Engineer: The target is the bacterial cell shape determination protein CcmA: MFKKQEADNFKEAETIIGPSVKVEGDFVGQGNIIVDGVIKGSVTTNGNLRVGEQAKITAAVTAANALISGEIHGNVTIKGDLELTENAKIFGDVETKSICVARGAILNGKCAMTNDEIKNNKKQPLEKTEPEIRL

The starting antibody Fv, numbered sequentially along each chain, is: VH: EVQLVESGGGLVQPGGSLKLSCAASGFDLSKFWMNWVRQAPGKGLEWVARILRKVSSYDTYYADSVKDRFTISRDDSKNTAYLQMNNLKTEDTAVYYCARLPIEGGLAIDYWGQGTLVTVSS VL: QTVVTQEPSLTVSPGGTVTLTCGSSTGAVDDYNFPNWVQQKPGQAPRGLIGSTSNRLSGTPARFSGSLLGGKAALTLSGVQPEDEAEYYCLLESLSSAVFGGGTKLTVL

Analyst: All structures and outcomes here are computational predictions, not laboratory measurements.

Engineer: If we mutate heavy isoleucine 103 to leucine, does the binder hold onto the target any differently?

Analyst: Yes, it is predicted to hold on better. The starting design has no reliable placement on the target, whereas heavy Leu103, in CDR-H3, rests against target Asp26 and Ser42. The two side chains are the same size, so moving the branch away from the backbone probably improves the fit. This variant becomes the parent.

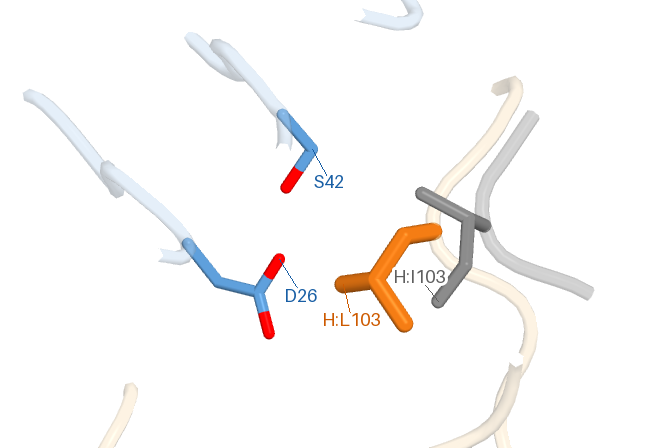
Heavy isoleucine 103 to leucine beside target Asp26 and Ser42, with the old side chain gray, the new one orange and target residues blue. The close-ups each come from a single predicted structure, whose polar contacts are dashed; the description keeps to bonds found in a majority of the models.

Engineer: Does heavy arginine 53 to leucine make the association less stable?

Analyst: Yes, the modelled association becomes far less stable. Heavy Arg53, in CDR-H2, forms a salt bridge with target Asp26, and with leucine the binder can no longer be placed with confidence. Leucine cannot pair with a carboxylate, which suggests the bridge is an anchor. Arginine stays.

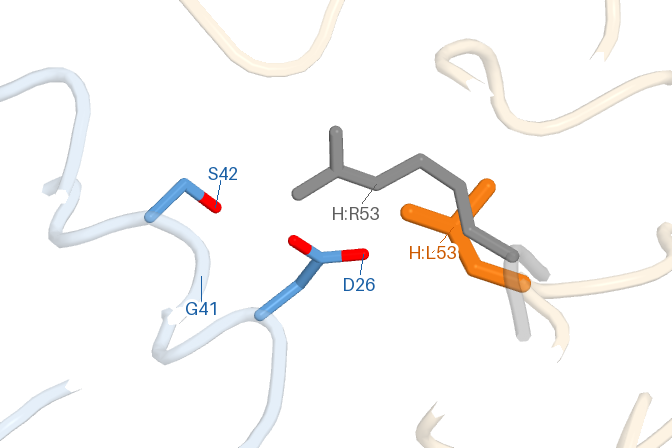
Heavy arginine 53 to leucine, laid onto the parent's pose, with target Asp26, Gly41 and Ser42.

Engineer: What is the impact of heavy serine 56 to lysine on binding strength?

Analyst: Predicted binding strength decreases sharply. Heavy Ser56, also in CDR-H2, hydrogen bonds to both the backbone and the side chain of target Asp26, while the lysine variant has no dependable pose. A positive charge might seem to suit an aspartate, but lysine is probably too long to reproduce the hydroxyl's close-range bonds. The parent keeps serine.

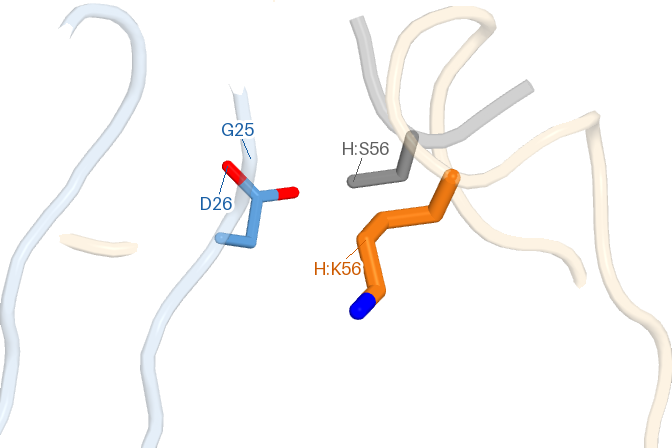
Heavy serine 56 to lysine, with target Gly25 and Asp26.

Engineer: With heavy glutamate 104 to glutamine, does the binder hold on any differently?

Analyst: Not really; the predicted hold is about the same. In CDR-H3, glutamate hydrogen bonds to target Asn75, and glutamine lies against that residue instead. Neither the charge nor that bond appears essential. The parent is unchanged.

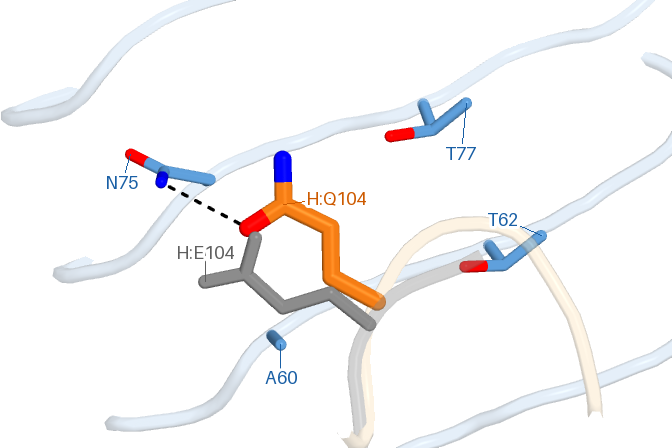
Heavy glutamate 104 to glutamine, with target Ala60, Thr62, Asn75 and Thr77.

Engineer: Does light threonine 53 to lysine destabilize the association?

Analyst: No, computed stability is about the same. The pose shifts, but neither residue at this CDR-L2 position keeps a consistent contact with the target, which may be why a longer, charged side chain is tolerated. Threonine stays.

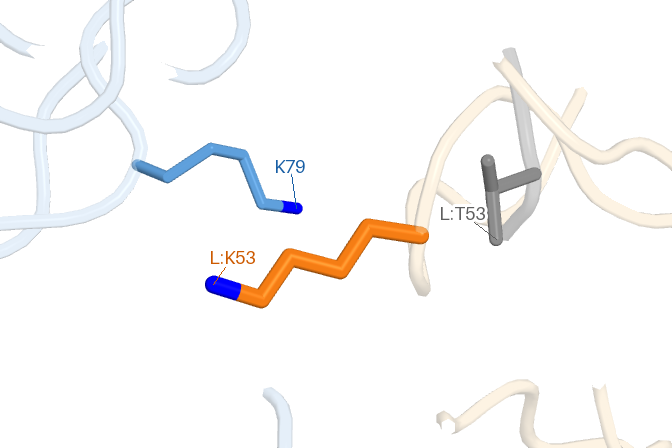
Light threonine 53 to lysine, with target Lys79.

Engineer: Identify the combined impact of light serine 52 to lysine and light serine 54 to glycine.

Analyst: Predicted binding strength falls steeply. In the parent's CDR-L2, light Ser52 hydrogen bonds to target Asn46 and, through its own backbone, to target Lys79, which light Ser54 only grazes. The variant has no convincing pose. The new lysine may break the Asn46 bond and repel Lys79, and glycine may loosen the loop, but their effects cannot be separated. Neither is kept.

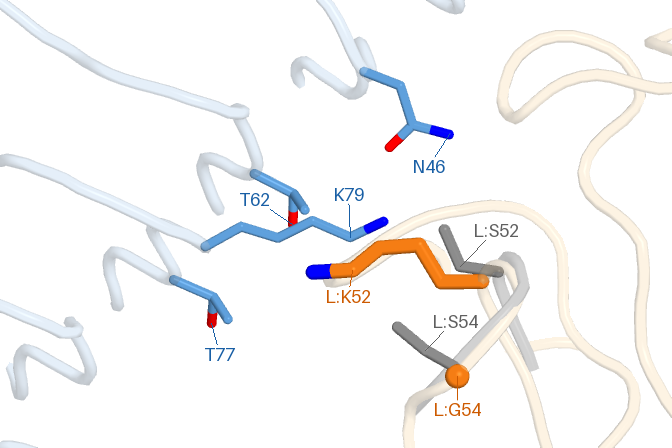
Light serine 52 to lysine and serine 54 to glycine, laid onto the parent's pose, with target Asn46, Thr62, Thr77 and Lys79.

Engineer: If we mutate light serine 54 to aspartate, does the hold change?

Analyst: Yes, the binder is expected to hold on better. Where serine only brushes target Lys79, aspartate forms a salt bridge with it, and the pose shifts. A complementary charge seems to turn a marginal contact into a useful one. This is the new parent.

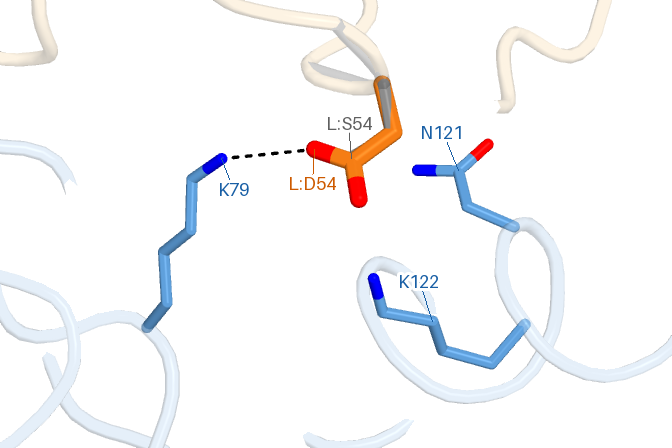
Light serine 54 to aspartate, with the old binder laid onto the new pose beside target Lys79, Asn121 and Lys122.

Engineer: Do light glutamate 93 to leucine and light leucine 95 to arginine together make the association less stable?

Analyst: No, the predicted association becomes far more stable. Both sit in CDR-L3. Light Arg95 preserves leucine's packing against target Val28 and adds a hydrogen bond to the backbone of target Asp26. Light position 93 has no lasting target contact before or after. The pose shifts, and heavy Arg53 gains packing against target Asp26, as does heavy Glu104 against target Ala60. Arginine's long reach is a plausible cause, but removing the glutamate could help indirectly, so neither gets sole credit. Both join the parent.

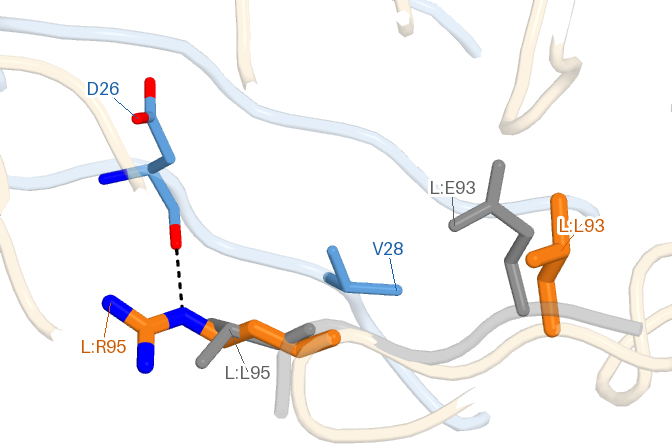
Light leucine 95 to arginine and glutamate 93 to leucine, with target Asp26 and Val28.

Engineer: How does light phenylalanine 34 to threonine affect binding strength?

Analyst: Computed binding strength decreases greatly. The ring, in CDR-L1, lies across target Val28, Thr44 and Asn46, whereas threonine makes no persistent contact. As the pose shifts, heavy Val55 loses its packing with target Lys40, light Tyr32 its packing with target Gly47, and light Ser52 its hydrogen bond to target Asn46. The ring's broad surface probably helps seat the whole binder, and it stays.

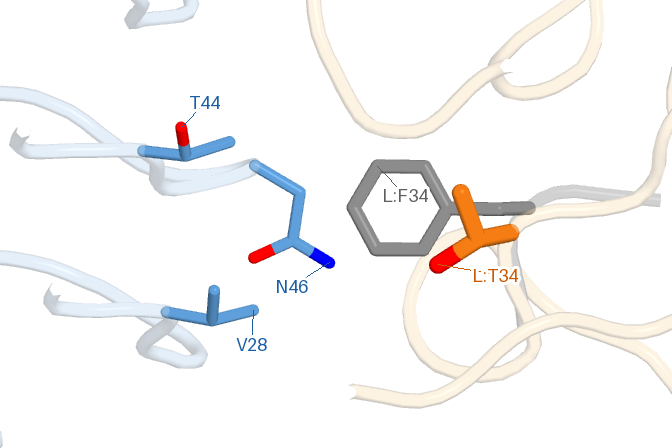
Light phenylalanine 34 to threonine, with target Val28, Thr44 and Asn46.

Engineer: If we swap heavy valine 55 to serine, does the binder hold on differently?

Analyst: Yes, it is predicted to lose much of its hold. Valine, in CDR-H2, nestles against target Glu24, Gly25, Lys40 and Gly41. Of these, serine retains only Glu24. In the shifted pose it hydrogen bonds to target Asp26, and heavy Trp33 gains contact with target Val28, but these apparently cannot replace valine's nonpolar packing. Valine stays.

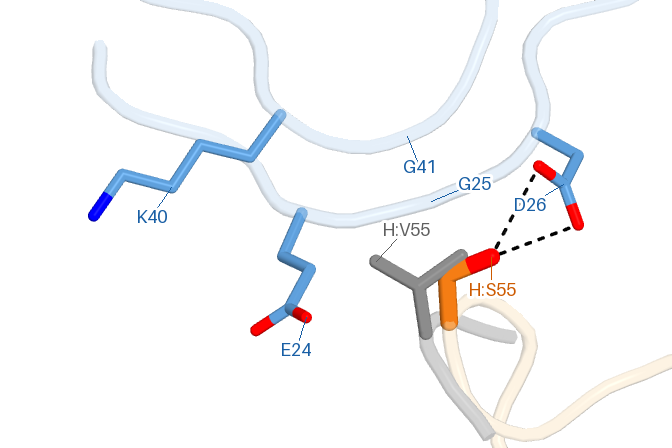
Heavy valine 55 to serine, with target Glu24, Gly25, Asp26, Lys40 and Gly41.

Engineer: Is the association less stable with heavy lysine 31 to histidine plus light serine 52 to glutamine?

Analyst: Yes, far less stable in the prediction. The pose shifts, and light Gln52 merely skims target Thr62 and Lys79, without serine's hydrogen bonds to Asn46 and Lys79. Heavy position 31, in CDR-H1, goes from no regular contact to grazing target Pro131 and Arg134. Both variants that enlarge light Ser52 fare badly, suggesting it needs to be small, though each carries a second mutation. The parent stands.

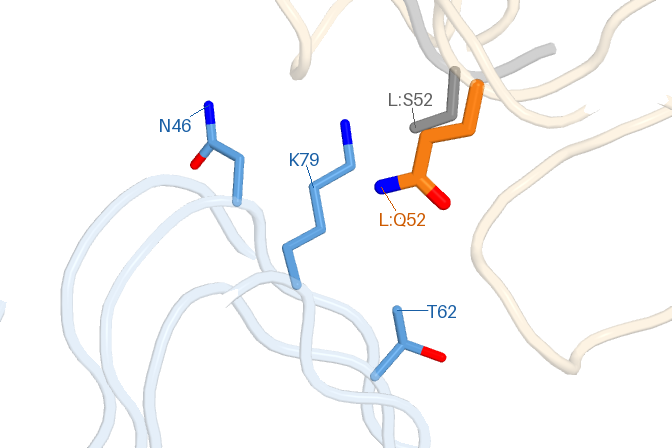
Light serine 52 to glutamine, with target Asn46, Thr62 and Lys79.

Engineer: Identify the impact of light threonine 53 to valine.

Analyst: Predicted binding strength is essentially unaffected. Threonine has no sustained contact, and valine, in a shifted pose, only brushes target Asn46 and Lys79. As with lysine here, the side chain seems to contribute little. Threonine remains.

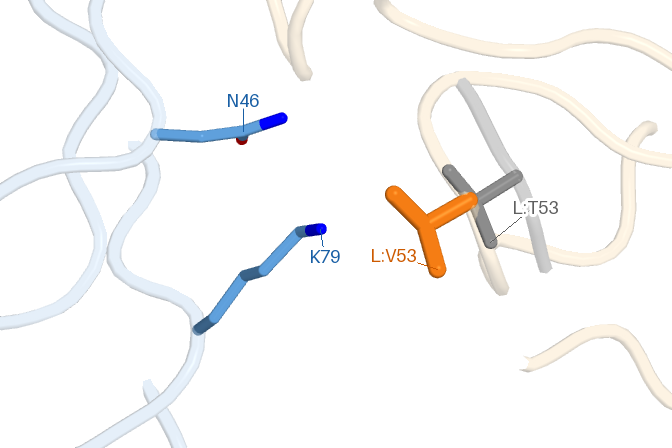
Light threonine 53 to valine, with target Asn46 and Lys79.

Engineer: Does heavy phenylalanine 32 to tyrosine change the binder's hold?

Analyst: Not really; the modelled hold is much as before. The pose moves, but neither ring at this CDR-H1 position engages the target consistently, so the added hydroxyl presumably finds no partner there. The mutation is not kept.

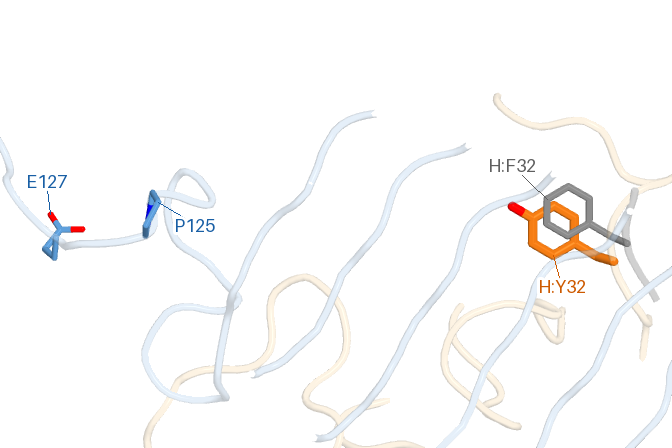
Heavy phenylalanine 32 to tyrosine, with target Pro125 and Glu127.

Engineer: Does heavy glycine 26 to asparagine make the association less stable?

Analyst: No, predicted stability is about the same, although the pose shifts. This part of CDR-H1 lies away from the target with either residue, which likely explains the tolerance. Glycine stays.

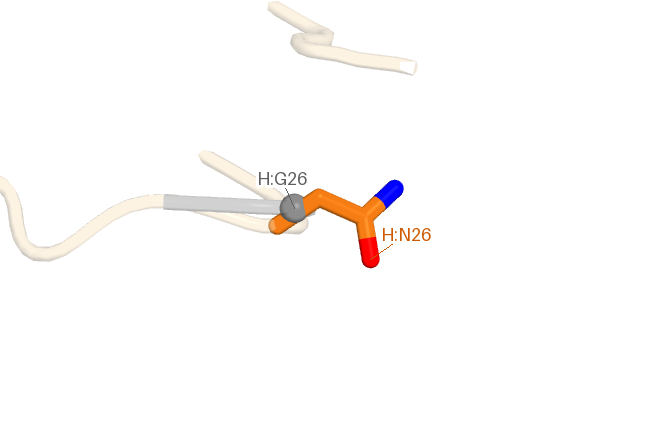
Heavy glycine 26 to asparagine, with no target residue near enough to draw.

Engineer: What does light arginine 56 to serine do to binding strength?

Analyst: Computed binding strength hardly changes. Arginine, in CDR-L2, makes glancing contact with target Lys119 and Lys123, and serine with Lys119 alone. Such faint contacts probably count for little. The parent retains arginine.

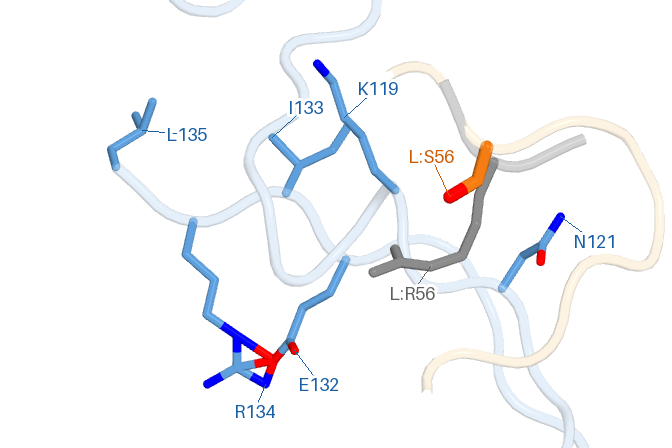
Light arginine 56 to serine, with target Lys119, Asn121, Glu132, Ile133, Arg134 and Leu135.

Engineer: If we combine heavy phenylalanine 32 to leucine with heavy leucine 107 to phenylalanine, does the binder hold on any differently?

Analyst: Yes, its predicted hold weakens. Heavy position 32 still has no settled target contact. In CDR-H3, heavy Phe107 keeps leucine's contact with target Val28 and reaches target Thr44, while light Phe34 gains packing against target Thr45. However, the backbone of heavy Gly105 loses its hydrogen bond to target Thr62. The larger ring may displace the loop, though the mutation at heavy 32 could also contribute. Neither is kept.

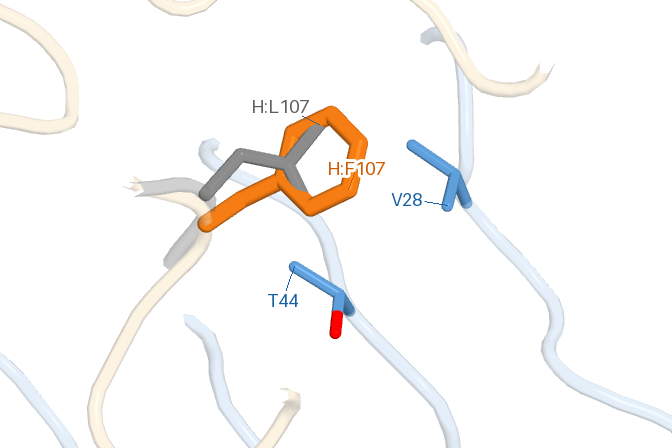
Heavy leucine 107 to phenylalanine, with target Val28 and Thr44.

Engineer: Which design is best overall?

Analyst: The one combining heavy isoleucine 103 to leucine with light serine 54 to aspartate, light glutamate 93 to leucine and light leucine 95 to arginine. It has a confidently modelled interface and is predicted to bind far better than the start.

Its sequence is: VH: EVQLVESGGGLVQPGGSLKLSCAASGFDLSKFWMNWVRQAPGKGLEWVARILRKVSSYDTYYADSVKDRFTISRDDSKNTAYLQMNNLKTEDTAVYYCARLPLEGGLAIDYWGQGTLVTVSS VL: QTVVTQEPSLTVSPGGTVTLTCGSSTGAVDDYNFPNWVQQKPGQAPRGLIGSTDNRLSGTPARFSGSLLGGKAALTLSGVQPEDEAEYYCLLLSRSSAVFGGGTKLTVL

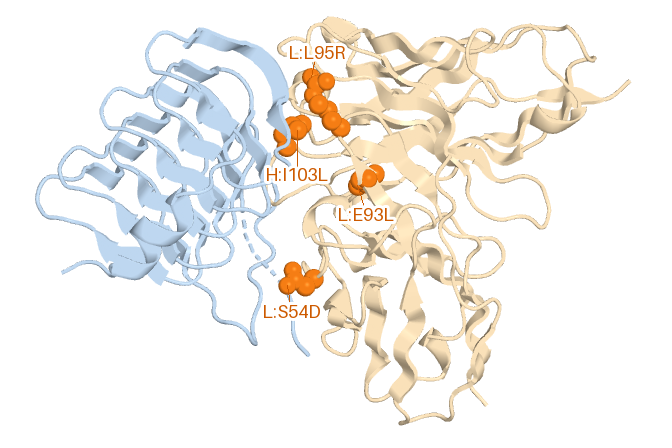
The whole final complex, with the target pale blue, the binder pale orange and side chains that differ from the start as orange spheres.

Engineer: What does this target want from a binder?

Analyst: The predictions favor surrounding target Asp26 with a positive charge at heavy Arg53, a small hydroxyl at heavy Ser56, a hydrogen-bonding ring at heavy Trp33 and leucine's shape at heavy 103, with nonpolar heavy Val55 packing nearby. They also favor light Arg95, introduced together with light Leu93, bonding to the Asp26 backbone and sharing target Val28 with heavy Leu107.

Across target Val28, Thr44 and Asn46, they favor the aromatic light Phe34, with light Asp31, Tyr32 and Ser52 also meeting Asn46. Target Lys79 is best matched by an acidic side chain at light 54.

They argue against stripping the charge from heavy 53, putting small polar residues at heavy 55 or light 34, and placing a long side chain at heavy 56. Less certainly, because those mutations come in pairs, they discourage extra bulk at light 52 and heavy 107. Positions with little target contact, such as heavy 26 and light 53 and 56, tolerate the substitutions tried but offer no predicted gain.